Client: Which surface of the target does this nanobody cover?

Consultant: Mainly a helix and the adjoining loop and strand of a PaaI family thioesterase from Bacillota. Every structure and outcome here is a computed prediction, judged at the interface, not a measurement.

Client: These are the sequences, numbered sequentially rather than by an antibody scheme.

Target: MQWHVRRCERGWKLVSARFCACVRKGEKSLNEFEQRVEHFIALRTRAADTINAMVEMELVSADEESCTMTLRFPLRHWEMNPVGRTHGGILCTLLDMAMGGIAYACSDADFTPTIQMSVNFVKGSETGEDLYVKAVCDHCGSRMLMTRAVARLKPGDVVATAVGSYANNKKKAES

Starting binder: EVQLVESGGGVVQPGGSLRLSCVASRIIFKYNVMAWYRQTPGNQRDWLATIVYSGLALYADSVKGRFTVSRDNAKNTVYLQMNSLRPEDTALYYCRDSNRAYWGQGTLVTVSS

Structure prediction before any mutation:
Amino acid sequence: MQWHVRRCERGWKLVSARFCACVRKGEKSLNEFEQRVEHFIALRTRAADTINAMVEMELVSADEESCTMTLRFPLRHWEMNPVGRTHGGILCTLLDMAMGGIAYACSDADFTPTIQMSVNFVKGSETGEDLYVKAVCDHCGSRMLMTRAVARLKPGDVVATAVGSYANNKKKAES
Amino acid sequence: EVQLVESGGGVVQPGGSLRLSCVASRIIFKYNVMAWYRQTPGNQRDWLATIVYSGLALYADSVKGRFTVSRDNAKNTVYLQMNSLRPEDTALYYCRDSNRAYWGQGTLVTVSS
Repeated sequence: MQWHVRRCERGWKLVSARFCACVRKGEKSLNEFEQRVEHFIALRTRAADTINAMVEMELVSADEESCTMTLRFPLRHWEMNPVGRTHGGILCTLLDMAMGGIAYACSDADFTPTIQMSVNFVKGSETGEDLYVKAVCDHCGSRMLMTRAVARLKPGDVVATAVGSYANNKKKAES
Repeated sequence: EVQLVESGGGVVQPGGSLRLSCVASRIIFKYNVMAWYRQTPGNQRDWLATIVYSGLALYADSVKGRFTVSRDNAKNTVYLQMNSLRPEDTALYYCRDSNRAYWGQGTLVTVSS
């Protein structure tokens, strides 16, 4: 059992972590982790033309016990650098989305802004390939969430590795 | 490959109601997220509502209380019920599969007396 997982579940009180007005419509109850995963995916839709909305992304799996999320990113031409390889900044974006996503899903945060990332660029990738990013939240602290990720091609070549930290931010209560 | 077909638009008087439909050509996956947007000429598309596979829904403040999004996963269909329509709701309405970058053709809603 991961130490930070028990702390997140024990800590709280995720009733306030749900910001959706429609939770009470008699819908089938998901556990808290599953609801946060759905919310992470849904947040991308709040604007039509942000980078998060332009990136194609599918959830492959999410596991609460290991605090792990795997996302698939079909790579498209607009994501390439001038020599036809995936832009380093795009790789950072995809890693950031995955690490921020699992940090959000495994915590009681209202939002998880990026504090820092460190990325190793191992090999290139190109248009038409599927990039799989597996992200893990190793530490779910009251102020900071510590994550790591690996981006791989199927069948398994490592493209990049990353570590990152995210703030555990709460929405301020209104008086 | 994914095609989205919006329908249900039309002309309606202020205070009236319309129900829009969006039919997807492919089976909706678990965690699939569908959203509604609208666009007036010369402006960006505005987000209106989002519904996740489980039925959880989010709304923009401008339509909260007047619009309701729902889904029928067995029919690969998402609905937008629009009540208390106003002239400023006149727009081209789009649905979108947020897992992919595809847009439908849109359905026109005109609110005028």

The first edit is Ser98Ala, in the binder's CDR3. The serine makes a backbone hydrogen bond to target Arg44.

Consultant: Predicted binding is improved. Alanine keeps that bond, so the hydroxyl seems dispensable. This becomes the working design.

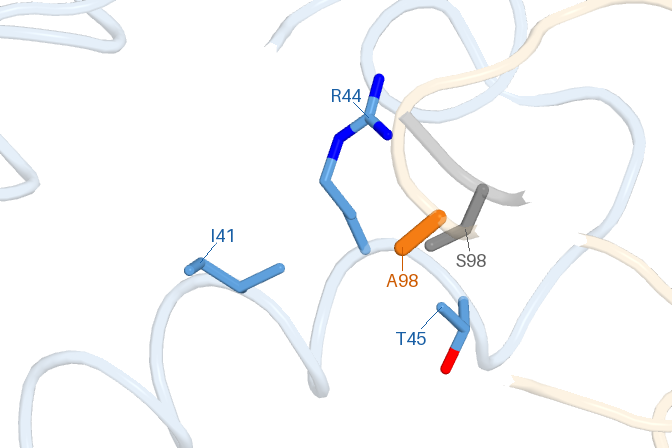
Ser98Ala near target Ile41, Arg44 and Thr45, with the old side chain gray, the new one orange and target residues blue. Throughout, dashed lines are the polar contacts of just the one model drawn; the text goes by what most predictions agree on, which may be fewer bonds.

Client: What about Ser54Phe with Gly55Arg, in CDR2? Ser54 touches target Leu30 and hydrogen-bonds to Glu38; Gly55 grazes target Trp3.

Consultant: The pair is less likely to bind, by the model. The binder shifts, and Phe54 lacks serine's side-chain bond. Arg55 forms a salt bridge with target Glu27, but nearby Arg24 may repel it.

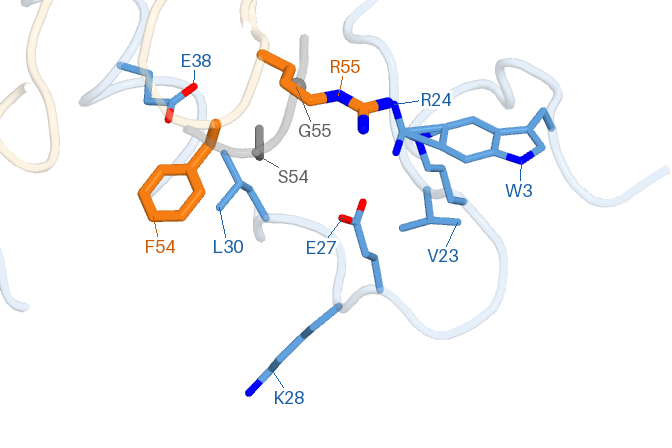
Ser54Phe and Gly55Arg with target Arg24, Glu27, Leu30 and Glu38.

Client: Next come Ile51Tyr and Arg96Tyr. Ile51 has no stable partner; Arg96 bonds to target Ala53's backbone, close to the similarly charged Arg44.

Consultant: Predicted binding is sharply reduced. No reliable placement emerges, so neither tyrosine can be singled out.

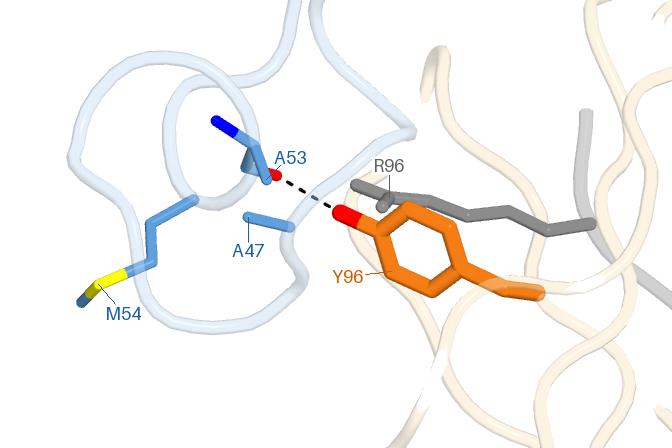
Arg96Tyr near target Ala47, Ala53 and Met54.

Client: And Ser54Leu with Asn99Ile? Ser54 still meets target Leu30 and Glu38, and Asn99 rests against target Glu58.

Consultant: The model makes this much less likely to bind. Leu54 keeps only Leu30, while Ile99 meets target Ile41 instead. Losing the Glu38 bonds plausibly contributes.

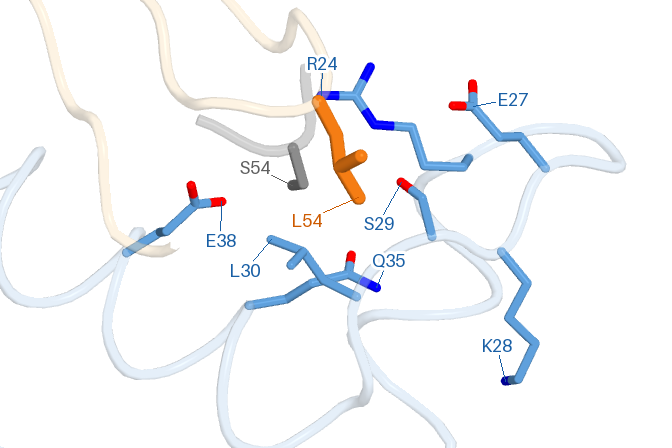
Ser54Leu near target Leu30, Gln35 and Glu38.

Client: How does Ser54Leu fare alone, replacing the same serine?

Consultant: Predicted binding is reduced, though less severely. Leucine touches target Leu30 and keeps the backbone bond to Glu38, but the binder shifts. The missing side-chain bond to Glu38 may be the cost.

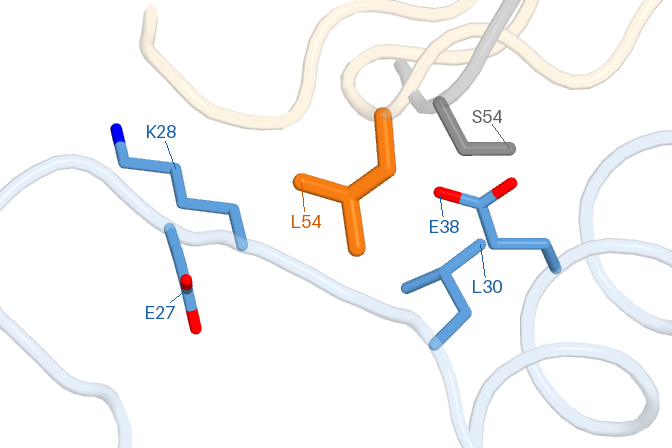
Ser54Leu beside target Leu30 and Glu38.

Client: Now Asn32Ser, at a CDR1 position without lasting contacts, and Asn99Thr, against target Glu58?

Consultant: Together they are more likely to bind, by the model, and both are kept. Thr99 adds a backbone bond to target Met57. As the binder shifts, its Tyr53 takes over from Tyr31 against target Glu38 and Leu59, and also meets Ile41. That reseating may explain the gain.

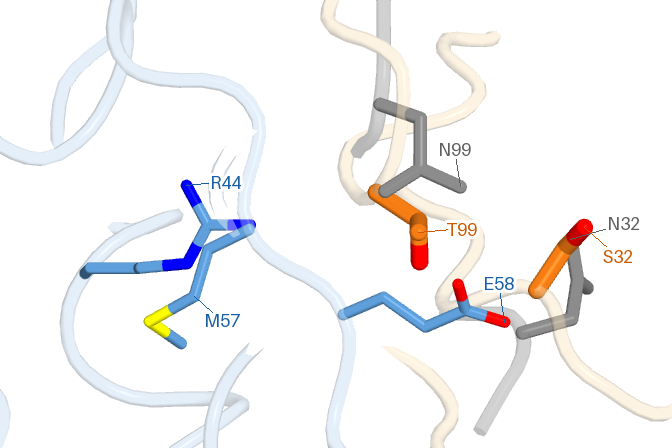
Asn99Thr and Asn32Ser with target Arg44, Met57 and Glu58, the old binder superposed on the new pose.

Client: What of Ala57Ile and Ala98Asp? Ala57 makes no steady contact; Ala98 has its backbone bond to target Arg44.

Consultant: Predicted binding is greatly reduced, with no dependable pose. A charge at 98 may fit poorly, but this round cannot separate the edits.

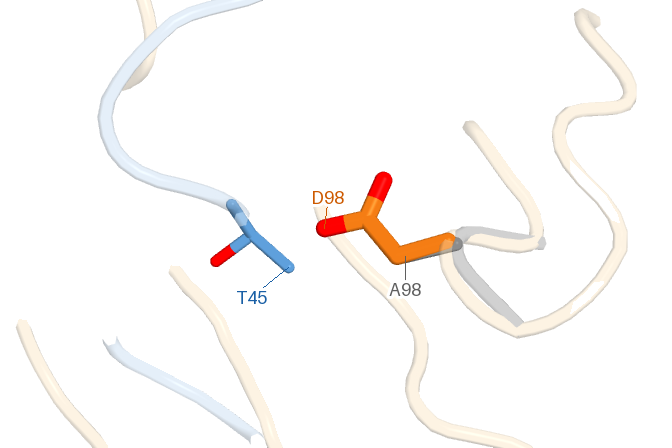
Ala98Asp near target Thr45, superposed on the earlier design's pose.

Client: Then Val52Ala and Ala101Leu? Val52 lies against target Glu38, Ile41 and Ala42; Ala101 only brushes target Ala53, Met54 and Glu56.

Consultant: By the model, this variant is far less likely to bind. Ala52 retains only Glu38, Leu101 finds no steady partner, and the shifted binder loses its Tyr53 contacts. Thinner packing on the helix is a possible cause.

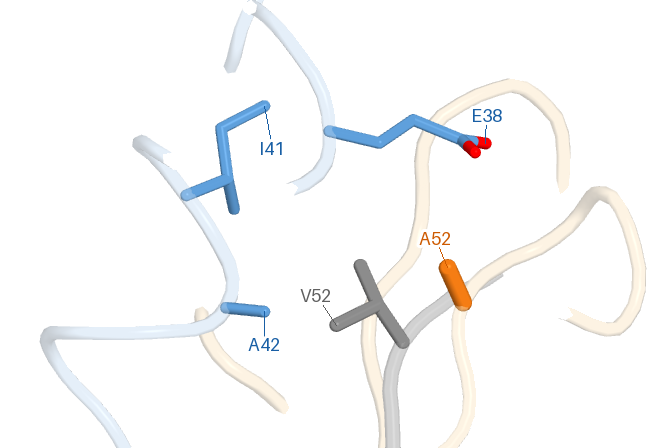
Val52Ala facing target Glu38, Ile41 and Ala42.

Client: Consider Val33Asn and Leu58Ser. Val33 skims target Ile41 and Thr45, and Leu58 covers target His39 and Ala42.

Consultant: Predicted binding is heavily reduced, and the placement is uncertain. Both edits make nonpolar side chains polar, which may suit this helix face badly.

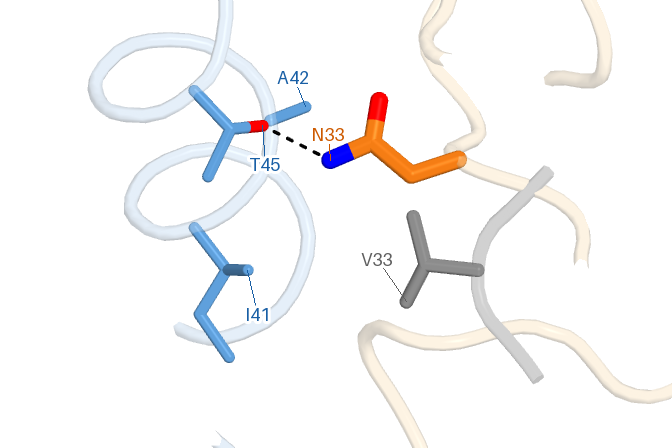
Val33Asn near target Ile41, Ala42 and Thr45.

Client: What about Val52Ala, Tyr53Thr and Ser54Leu together? All three old residues meet target Glu38. Val52 also touches Ile41 and Ala42, Tyr53 touches Ile41 and Leu59, and Ser54 touches Leu30.

Consultant: Predicted binding is improved, and all three join the working design. Thr53 bonds to Glu38 through side chain and backbone, as do the backbones of binder Leu54, Gly55 and Leu56. Leu54 reaches target Phe19 and Leu30, while Ala52 stays against Glu38 and Ile41. Threonine may replace serine's side-chain bond, freeing position 54 for hydrophobic packing. That would explain why leucine fared differently alone.

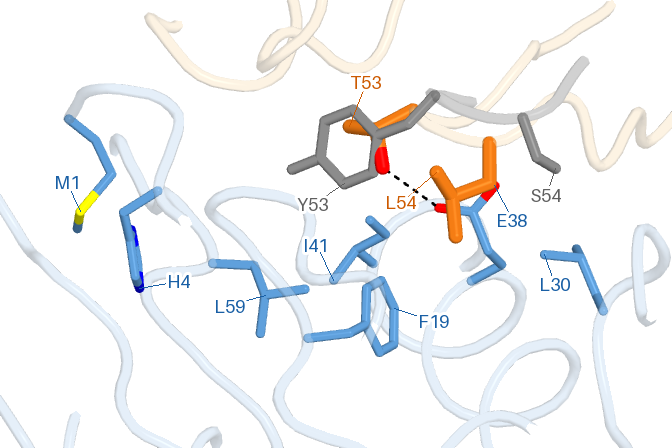
Ser54Leu and Tyr53Thr with target Phe19, Leu30, Glu38, Ile41 and Leu59.

Client: In CDR1, how about Ile28Tyr, Val33Ile and Ala35Thr? Ile28 has no regular partner, Val33 touches target Ile41, and Ala35 grazes target Thr45.

Consultant: They leave the design much less likely to bind, by the model, with no trustworthy pose. Larger side chains at 33 and 35 might crowd the helix.

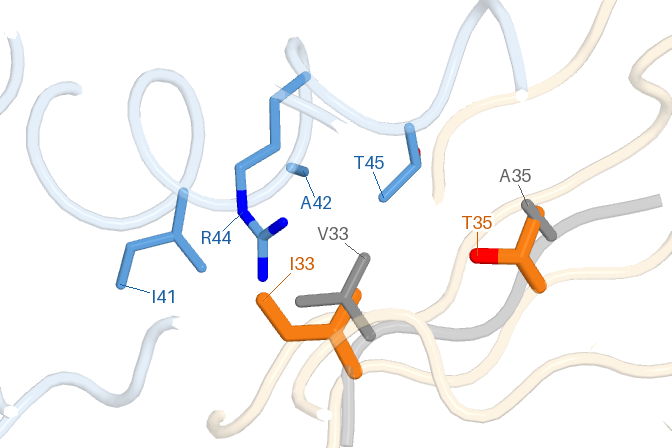
Val33Ile and Ala35Thr near target Ile41, Ala42, Arg44 and Thr45.

Client: And Ala52Val, Thr53Tyr and Ala98Asn? Ala52 touches target Glu38 and Ile41, Thr53 bonds to Glu38, and Ala98 meets target Arg44 and Thr45.

Consultant: Predicted binding is strongly reduced. Tyr53 returns to target Ile41 and Leu59, without threonine's bonds. Asn98 bonds to Thr45, but binder Trp47 and Thr50 lose that residue as the pose moves. Both losses probably matter.

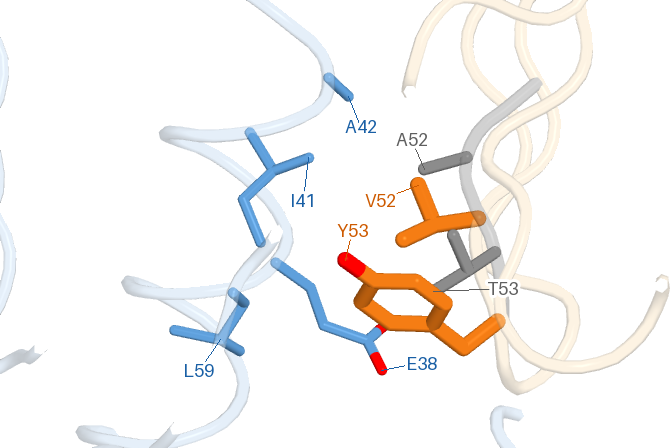
Thr53Tyr and Ala52Val with target Glu38, Ile41, Ala42 and Leu59.

Client: What happens with Arg96Lys and Ala101Leu? Arg96 bonds to the backbones of target Ala48 and Ala53; Ala101 lightly touches target Ala53, Met54 and Glu56.

Consultant: The model finds this more likely to bind, so both carry forward. Lys96 merely grazes Ala53, but Leu101 now nestles against target Met54, Val55 and Glu56. That packing may outweigh the lost bonds, though it was absent when Leu101 appeared earlier.

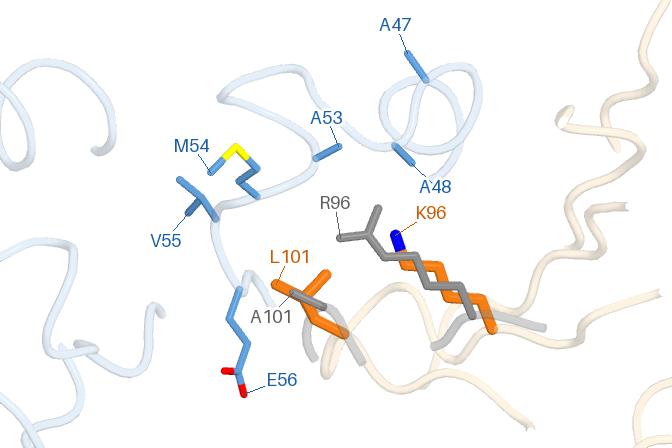
Ala101Leu and Arg96Lys with target Ala48, Ala53, Met54, Val55 and Glu56.

Client: Suppose Ala98Asp comes alone, at the backbone bond to target Arg44?

Consultant: Predicted binding is drastically reduced, and no convincing pose remains. Here aspartate is responsible. Despite the neighboring arginine, the site probably lacks room or water for a carboxylate.

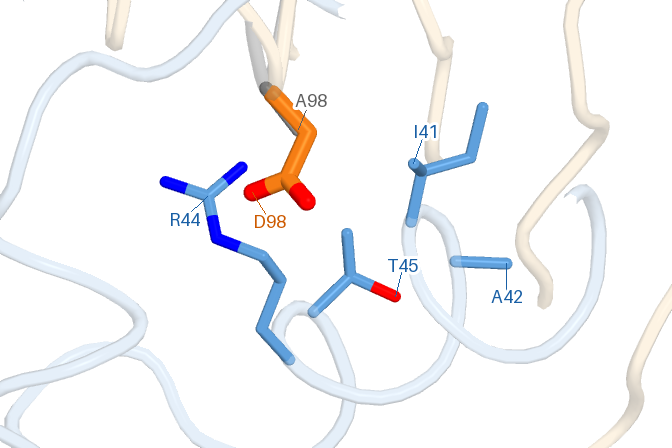
Ala98Asp near target Ile41, Ala42, Arg44 and Thr45, superposed on the earlier design's pose.

Client: How about Leu54Met and Leu101Ile? Leu54 meets target Phe19, Leu30 and Glu38; Leu101 meets target Met54, Val55 and Glu56.

Consultant: That is far less likely to bind, by the model. Both replacements keep the same partners, so the contacts do not explain it.

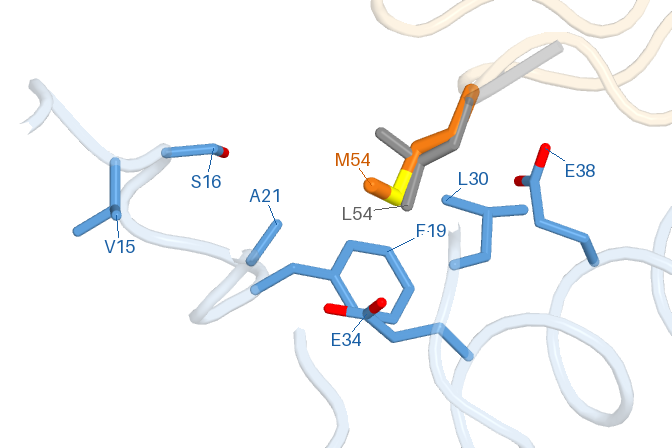
Leu54Met near target Phe19, Leu30 and Glu38.

Client: Next are Tyr31Ser, Leu54Asn and Leu58Glu. Tyr31 now touches target Arg18, Leu54 has those same partners, and Leu58 covers target His39 and Ala42.

Consultant: Predicted binding is greatly reduced. The binder shifts, its Ser31 and Asn54 lose touch, and its Gly55 stops bonding to target Glu38. The binder's new Glu58 pairs with target Arg46, apparently too little to replace the hydrophobic packing.

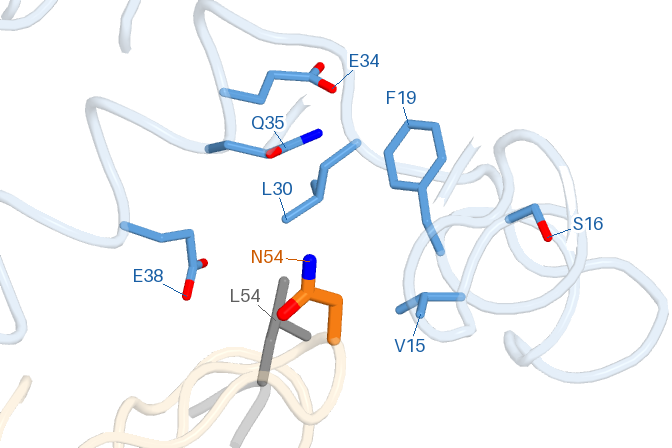
Leu54Asn near target Phe19, Leu30, Gln35 and Glu38.

Client: And Tyr31Lys with Gly55Trp? Tyr31 leans on target Arg18, and Gly55's backbone bonds to target Glu38.

Consultant: Predicted binding is essentially unchanged, so the working design stands. Lys31 touches target Glu58 instead, and Trp55 keeps the backbone bond, suggesting some freedom at both positions.

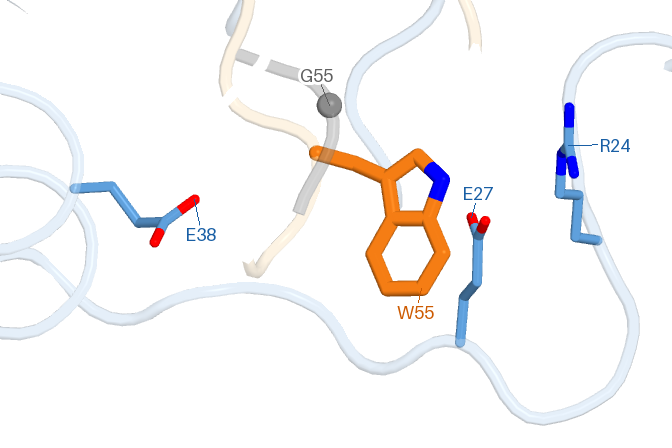
Gly55Trp near target Arg24, Glu27 and Glu38.

Client: Which design is best overall?

Consultant: The one carrying Asn32Ser, Val52Ala, Tyr53Thr, Ser54Leu, Arg96Lys, Ser98Ala, Asn99Thr and Ala101Leu. It is far more likely to bind than the start, by the model, with a confidently predicted interface.

Final binder: EVQLVESGGGVVQPGGSLRLSCVASRIIFKYSVMAWYRQTPGNQRDWLATIATLGLALYADSVKGRFTVSRDNAKNTVYLQMNSLRPEDTALYYCKDATRLYWGQGTLVTVSS

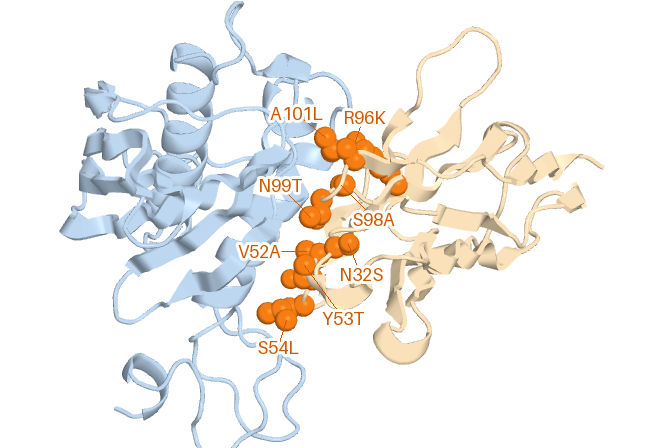
The final complex, with the target pale blue, the binder pale orange and side chains that differ from the start as orange spheres.

Client: So what does this target want from a binder?

Consultant: The predictions favor a CDR2 that surrounds target Glu38 with hydrogen bonds, from threonine at binder position 53 and the backbone of 53 through 56. They favor alanine at 52 alongside that threonine, and leucines at 54 against target Phe19 and Leu30, at 58 against His39 and Ala42, and at 101 against Met54 and Val55.

Compact binder residues Val33, Ala35 and Ala98 line the helix. The binder's Tyr37, Trp47 and Thr50 hold target Thr45, while its Thr99 and Arg100 meet target Glu58, the arginine through a salt bridge.

The clearest thing to avoid is aspartate at 98. Grouped edits also caution against polar replacements for the leucines at 54 and 58, extra bulk at 33 and 35, and even conservative swaps at 54 and 101. Leu54 is favored only together with Ala52 and Thr53, so that loop is best designed as a unit.